Designing a minibinder against an arginine phosphatase

The target was the low molecular weight protein arginine phosphatase from Amphibacillus.

Target sequence: MKILFVCTGNTCRSPMAEAILKSKSNFEVQSAGIAAMTGQPTNPKAIDTLKANQIDFSGQSQQLDSELVDWADLILTMTNHHKQVITSHFSSGIDKVFTLKEYTSDDADETWQALKATYLKLEEKRASTSENSTKEEIEACLSEEMAKIRRLEEKLRDLDIVDPFGQNHEAYQQAYQEINSAIDKLIEKLPE

Starting binder sequence: SKREIRKLFKIVEKIAEKLVEKFVKKYAKKNGNGTVSEKAKKSLYRQYLLTGLRELHEFLLNQ

Co-folded model of the target and the binder:
């Protein structure tokens, strides 16, 4: 099975994902960037983070193109923005592109059902308020539902892996941990 | 009323379904009658649905 990881520059997140999956499996793995300068080395902080976790890796960036999209059986992006770029520019990739965390989430269905139900409850509750209520009174009445919507939408947005570029070593370690956890779940879902 | 709100929600759901159908037809024409997986259709539906729910909320808030 051929797996392609995608981020922006292909020097930080997607090389770490490539390296981690290669260290744990026999899948054919590549990575690419939606806005990469081809031939850039993997960021030294990413290499150091991988080495601290007993993974030796060297690689060079590559720009995402139609050949890579066609090569992949599954395309896993670091963020929803990367996924949207692929679906907009590479129509042949649409049925095989997901964010890494979206693809590996165990509770996405429950979160989506809860989100829909909470929007319905919010609007039903608003329809029961007086016509003479001020905006402030309506907001206070609906505050529980609004807070729940914010938490559920944030939970869906937490399906992005934060870009560590230009940040310290701890940011790279945090990105590594998120990627590594998602890859462990990915291996459970995929046949080898 | 609750009944009216539930009808509006059903309309938003149907619009999201139609947008997925439109996308699948467009994809098939561009890709030699290629198909879109059920997992990909589900992902598209969810994005269209959320956009519609946010728009409905804003519309009702401003009445």
């Amino acid at each position: 099975m051929k797996i392609l990881f995608v981020c922006t520059g292909n020097t930080c997140r997607s090389p770490m994902a490539e390296a981690i999956l290669k260290s744990k499996s026999n899948f054919e793995v590549q990575s690419a960037g939606i806005a990469a300068m081809t031939g850039q080395p993997t960021n030294p902080k990413a290499i150091d983070t991988l080495k601290a976790n007993q993974i030796d890796f060297s690689g060079q960036s590559q720009q995402l193109d139609s050949e890579l999209v066609d090569w992949a059986d599954l395309i896993l992006t670091m963020t929803n923005h990367h996924k949207q770029v692929i679906t907009s520019h590479f129509s042949s990739g649409i049925d095989k592109v997901f964010t890494l965390k979206e693809y590996t989430s165990d509770d996405a269905d429950e979160t989506w059902q809860a989100l829909k139900a909470t929007y319905l409850k919010l609007e039903e509750k608003r329809a029961s308020t007086s016509e003479n209520s001020t905006k402030e009174e309506i907001e206070a009445c609906l505050s529980e539902e609004m807070a729940k919507i914010r938490r559920l939408e944030e939970k869906l947005r937490d399906l992005d892996i934060v870009d560590p570029f230009g940040q310290n070593h701890e940011a790279y370690q945090q990105a590594y941990q998120e990627i590594n956890s998602a890859i462990d779940k990915l291996i459970e879902k995929l046949p080898e | 009323s609750k009944r009216e709100i539930r009808k509006l929600f059903k309309i938003v759901e149907k619009i999201a379904e139609k947008l997925v159908e439109k996308f699948v037809k467009k994809y098939a024409k561009k890709n030699g009658n290629g198909t879109v997986s059920e997992k990909a259709k589900k992902s598209l539906y969810r994005q269209y649905l959320l956009t519609g729910l946010r728009e409905l909320h804003e519309f009702l808030l401003n009445q």

All structures and binding effects described here were computed, and only experiments could confirm them.

The first design carried I5L and R6A, and showed a loss of predicted affinity compared with the starting binder, the incumbent. In the binder's first helix, I5 had rested against target E123, E124 and A127, while R6 had lain against target L120 and formed a salt bridge with E124. The variant could not be placed reliably. Alanine cannot make that salt bridge, but the reshaped side chain at position 5 may also have mattered.

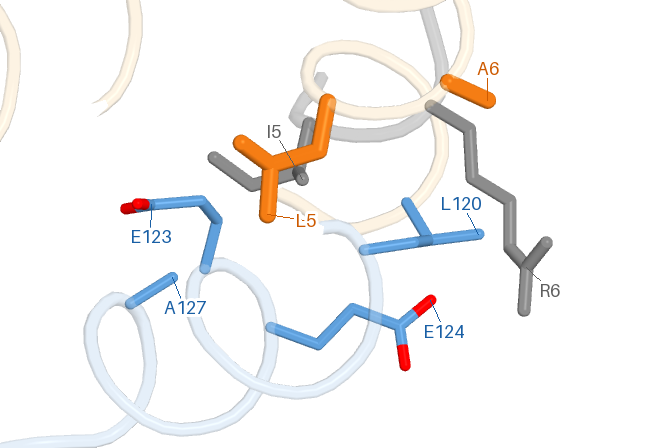
I5L and R6A beside target L120, E123, E124 and A127, with old side chains in gray, new ones in orange and target residues in blue. These views use one predicted model apiece and draw its polar contacts as dashes; a bond that most other predictions lack is treated as absent in the text.

Under F9A, L49F and L53N, predicted affinity moved sharply downward, and no dependable pose emerged. Binder F9 had covered target Y119, L120 and E123. From the second helix, L53 had met target K116 and Y119, while L49 only grazed K116. Removing a ring and making a leucine polar probably stripped hydrophobic cover from this patch, though the three changes could not be separated.

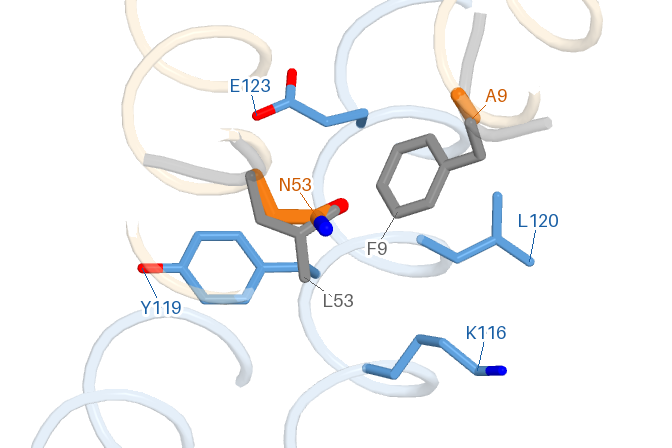
F9A and L53N near target K116, Y119, L120 and E123, with the variant overlaid on the earlier pose.

For F9M with R54K, the binding outlook was likely neutral, and the incumbent stayed. Methionine kept contact with target Y119 and L120, though not E123. In the second helix, lysine preserved the salt bridge to target E153 without arginine's closeness to the positive R157. Position 9 apparently did not require an aromatic ring.

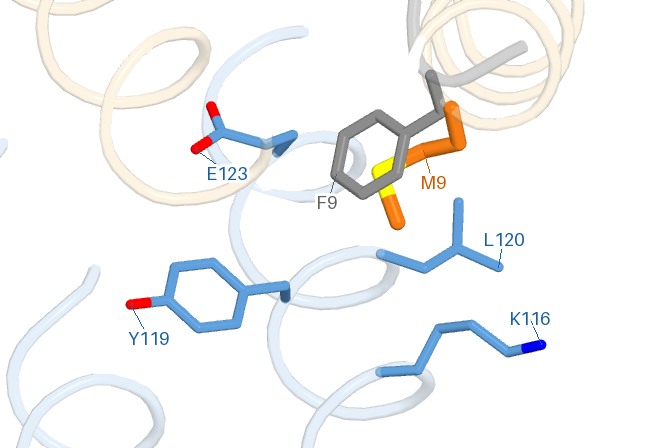
F9M beside target K116, Y119, L120 and E123.

The prediction for V36L with Q47R was, in a word, better, and this design became the incumbent. In the binder's loop, V36 had only brushed target D95, whereas L36 met P191. In the second helix, Q47 had hardly reached target W112. R47 lay against target F98, E102 and W112, hydrogen-bonded to S105 and the E102 backbone, and formed a salt bridge with D107, although it came near the positive K189.

Arginine's reach and charge plausibly suited this acidic area. However, the pose also shifted, bringing binder K22 to target D95 and binder F23 to target M1 and D73, so neither change could take sole credit.

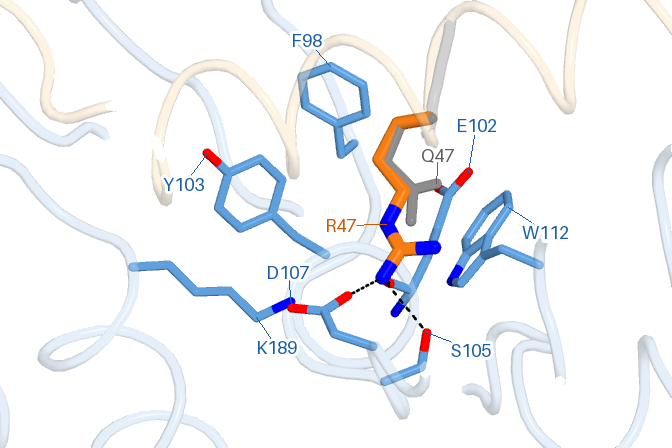
Q47R among target F98, E102, S105, D107 and W112, with the old binder overlaid on the new pose.

Benchmarked against the incumbent, the S1L and K30R variant ranked lower for predicted binding. At the binder's N-terminus, leucine made fuller contact with target A127 than serine had. Late in the first helix, R30 kept the salt bridge to target D73 but lost lysine's hydrogen bonds to the target's K2 and A72. Binder R47 also left target W112. These losses may have outweighed the added contact.

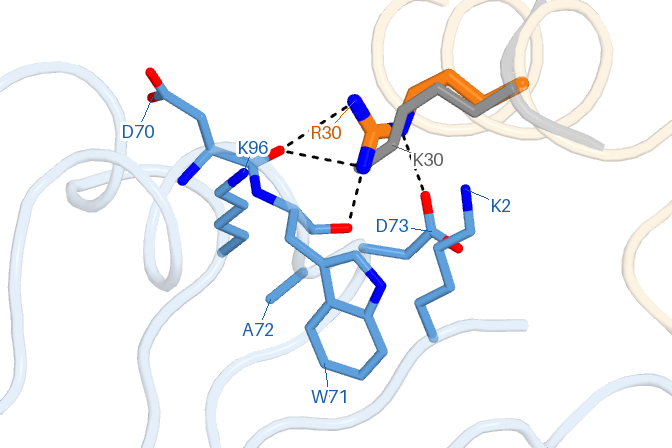
K30R near the target's K2, D70, W71, A72 and D73.

Introduced into the incumbent, R46N and R47Y produced a predicted loss in binding. Binder R46 had formed a salt bridge with target D109 and a hydrogen bond to the D107 backbone, while N46 retained only the contact with W112. Tyrosine at 47 met only target F98, giving up arginine's polar network. Removing both positive charges beside this acidic stretch was a plausible cause.

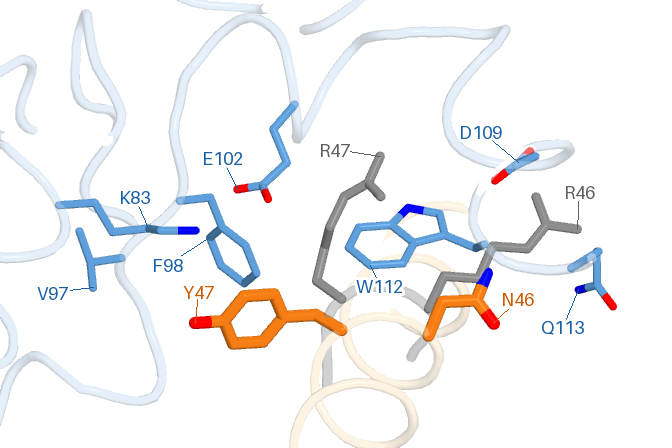
R46N and R47Y near target F98, E102, D109 and W112.

The binder carrying L50I alone showed lower predicted affinity than the incumbent. L50, in the second helix, had rested on target W112. Isoleucine reached L115 and Y119 as well, but binder R47 lost touch with W112. Isoleucine branches close to the backbone, which may have suited this helical site less well. Touching more residues did not guarantee a better design.

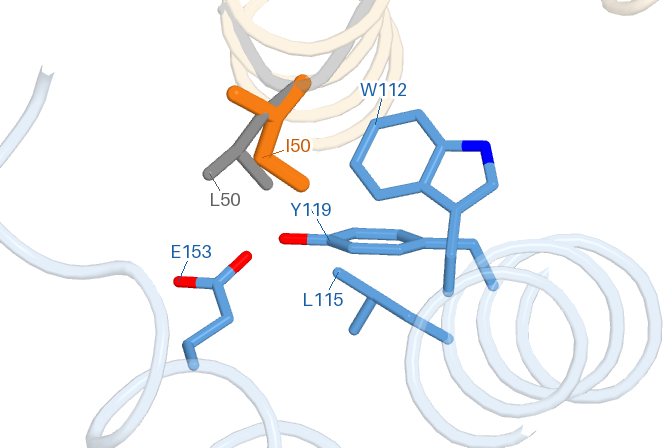
L50I beside target W112, L115, Y119 and E153.

Under F9V and F23E, modelled affinity fell steeply, and the complex had no trustworthy pose. Valine was probably too short to replace the ring against target Y119 and L120. Further along the first helix, F23 had lain against target M1 and D73, so glutamate would have brought a negative charge toward that aspartate. Either change could have been responsible.

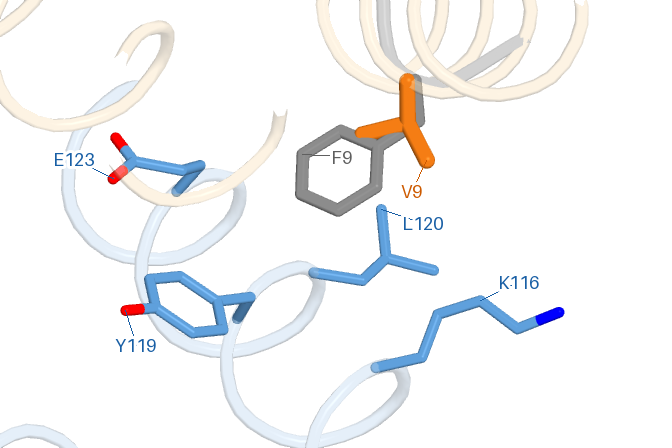
F9V near target Y119, L120 and E123, with the variant overlaid on the earlier pose.

For F9E with K39M, the binding outlook was likely strongly negative, and the binder's placement was uncertain. Glutamate at 9 would have faced the largely nonpolar target Y119 and L120, with the like-charged E123 nearby. Methionine, early in the second helix, could not keep K39's salt bridge to target E188. Both were plausible costs.

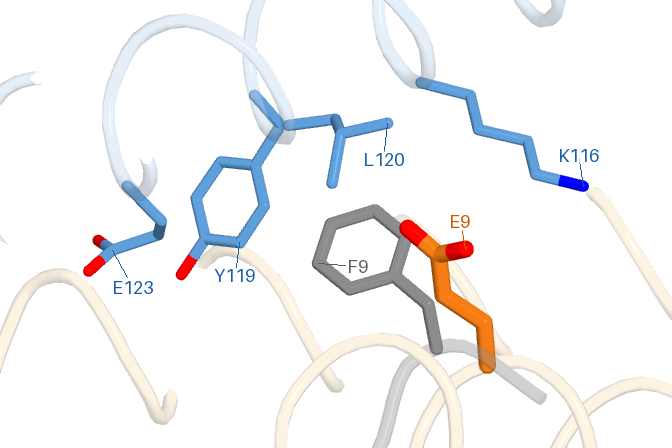
F9E beside target K116, Y119, L120 and E123.

Summed up briefly, S1M, K30D and L53D were predicted to be far worse, with no reliable pose. Binder S1 had made only a glancing contact with target A127, so the aspartates were the likelier culprits. One reversed the charge that had paired with target D73, and the other replaced a leucine resting on target Y119.

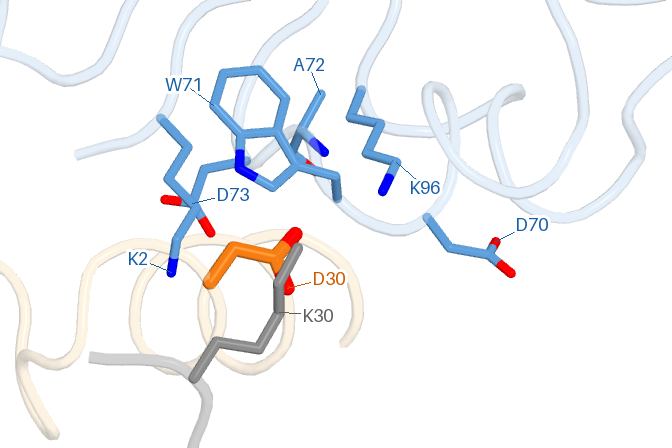
K30D near the target's K2, D70, D73 and K96, with the variant overlaid on the earlier pose.

Benchmarked against the incumbent, the L61A variant ranked higher for predicted binding and took its place. Near the binder's C-terminus, L61 had leaned on target R126, which alanine scarcely reached. Elsewhere, binder Y27 met target P191, and binder R47 moved away from both D107 and K189 on the target. The contacts did not clearly explain the gain, although alanine's strong preference for helices may have helped.

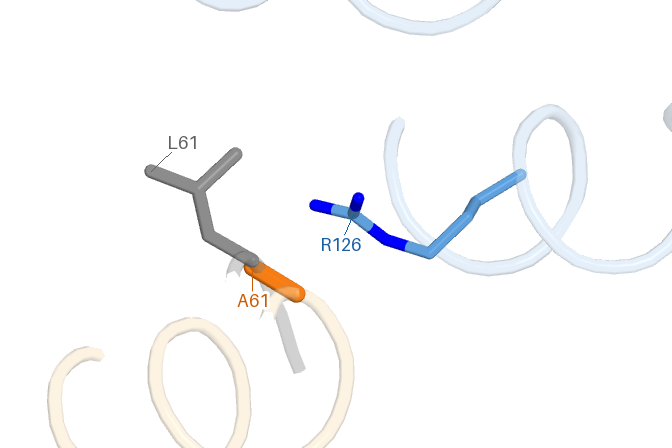
L61A beside target R126.

Introduced together, K26R and R46N produced a gain in predicted binding and were carried forward. In the first helix, K26 had had no steady partner, and R26 merely approached the positive target K96. N46 gave up the salt bridge to target D109 but kept W112 and hydrogen-bonded to D107. Binder S43 also bonded to D107, and binder R47 to the target backbone at Y103 and S105. This network may have made up for the lost charge. R46N had earlier accompanied a predicted loss, suggesting that R47Y was the problem then, or that asparagine's value depended on its neighbors.

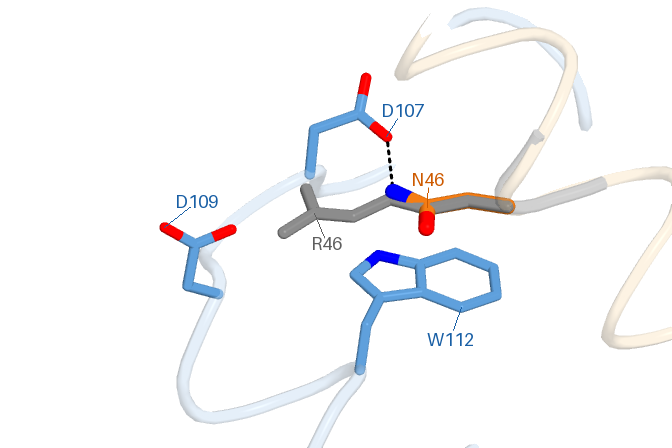
R46N beside target D107, D109 and W112.

The binder carrying S43K and L50I showed a loss of predicted affinity relative to the incumbent. In the second helix, K43 traded serine's hydrogen bond with target D107 for bonds to S105 and the E102 backbone, but sat near the positive K189. The newly gained hydrogen bonds of binder N46 and R47 disappeared. I50 touched target W112 and L115 just as leucine had, yet it had been unfavorable alone, so lysine could not take all the blame.

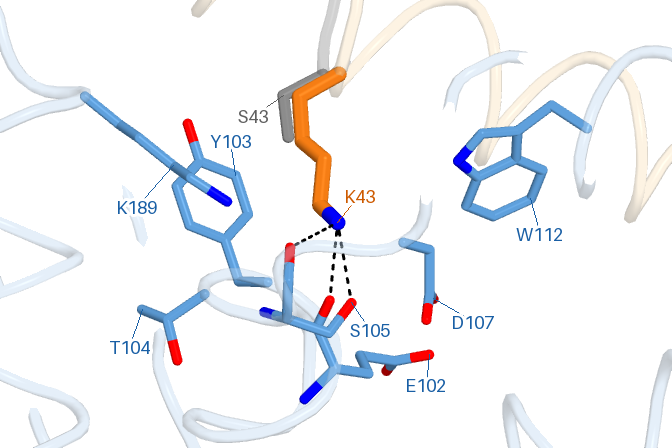
S43K among target E102, Y103, S105, D107 and K189.

Under I5V and F9H, predicted affinity hardly moved, and the incumbent was kept. The shorter valine held target E123 and E124 but no longer reached A127. Histidine, like methionine before it, covered target Y119 and L120 without E123. Position 9 thus seemed to accept various uncharged side chains large enough to span that pair.

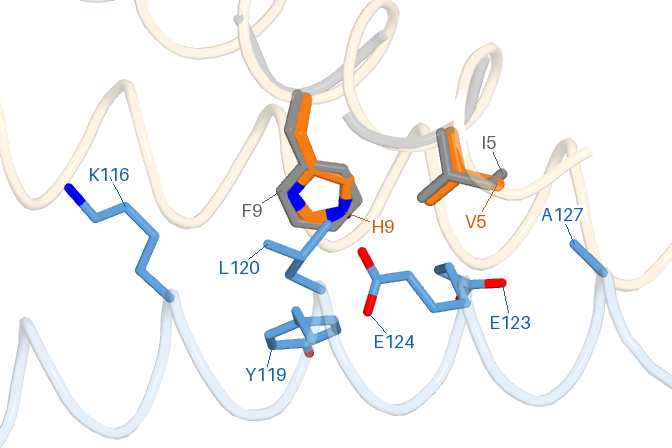
I5V and F9H beside target Y119, L120, E123, E124 and A127.

For I5L with L60K, the binding outlook was likely very poor. L5 lost target A127, but so had the tolerated valine, making that an unconvincing cause. Late in the second helix, K60 kept leucine's contact with target E123 and added R126, a neighbor of like charge. Binder K2 left target E124, and binder S43 lost its bond to target D107. The contacts did not fully account for so large a drop.

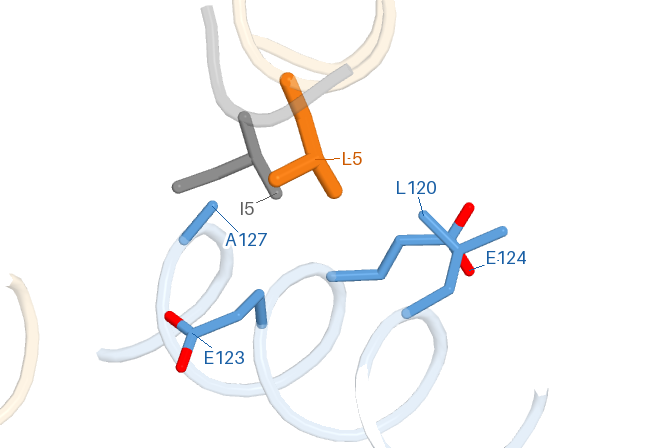
I5L beside target L120, E123, E124 and A127.

In a word, the prediction for F23V, S43Q and R54I was better, making this design the incumbent. The pose shifted. Binder F23 had met target M1, D73 and K96, whereas V23 settled against I94, and binder Y27 came to lie on target S91, I94 and D95. Q43 left target D107, lay against K83 and F98, and hydrogen-bonded to K83 and the V97 backbone. I54 gave up the salt bridge to target E153 and only skimmed that residue and Y119. A neutral amide suited to K83 and a nonpolar fit at I94 may have helped, but no change was tested alone.

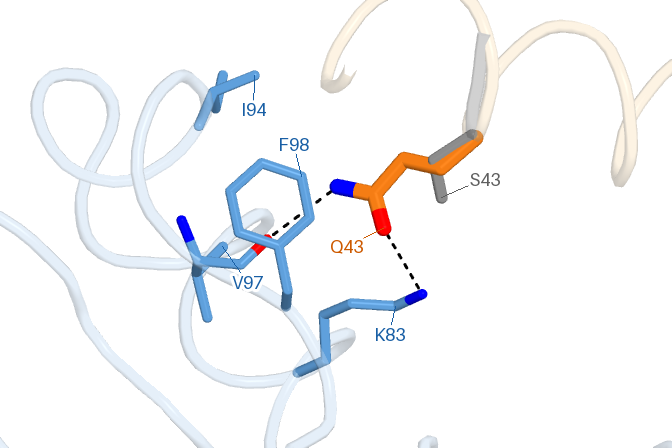
S43Q among target K83, I94, V97 and F98, with the old binder overlaid on the new pose.

That design was the best overall, with a confidently modelled interface and far better predicted binding than the start. It carried F23V, K26R, V36L, S43Q, R46N, Q47R, R54I and L61A.

Final binder sequence: SKREIRKLFKIVEKIAEKLVEKVVKRYAKKNGNGTLSEKAKKQLYNRYLLTGLIELHEFLANQ

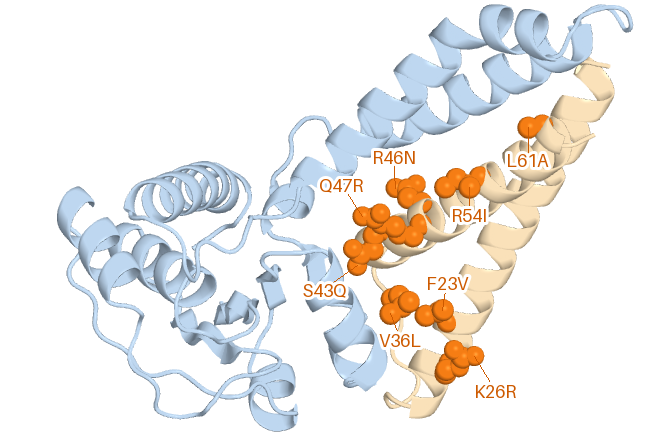
The whole final complex, with the target in pale blue, the binder in pale orange and side chains that differ from the start as orange spheres.

The predictions favored a binder that covered the target helix from W112 to A127 with largely nonpolar side chains. Binder position 9 suited phenylalanine, methionine or histidine against target Y119 and L120. Position 5 suited isoleucine or valine, and the best designs kept leucine at 50, 53 and 60. Around this patch, binder R6 and E13 paired with target E124 and K116, and binder H57 hydrogen-bonded to target E123 and R126.

The favored design also gripped a second patch, with binder V23, Y27 and L36 around target I94 and binder Q43 bonded to target K83. Asparagine at 46 and arginine at 47 lay against target W112, while alanine was preferred to leucine at 61.

The clearest change to avoid was isoleucine at 50. Evidence from combined changes also argued against small or acidic residues at 9, polar or acidic ones at 53, acids at 23 and 30, leucine at 5, tyrosine at 47, and lysine at 43 or 60.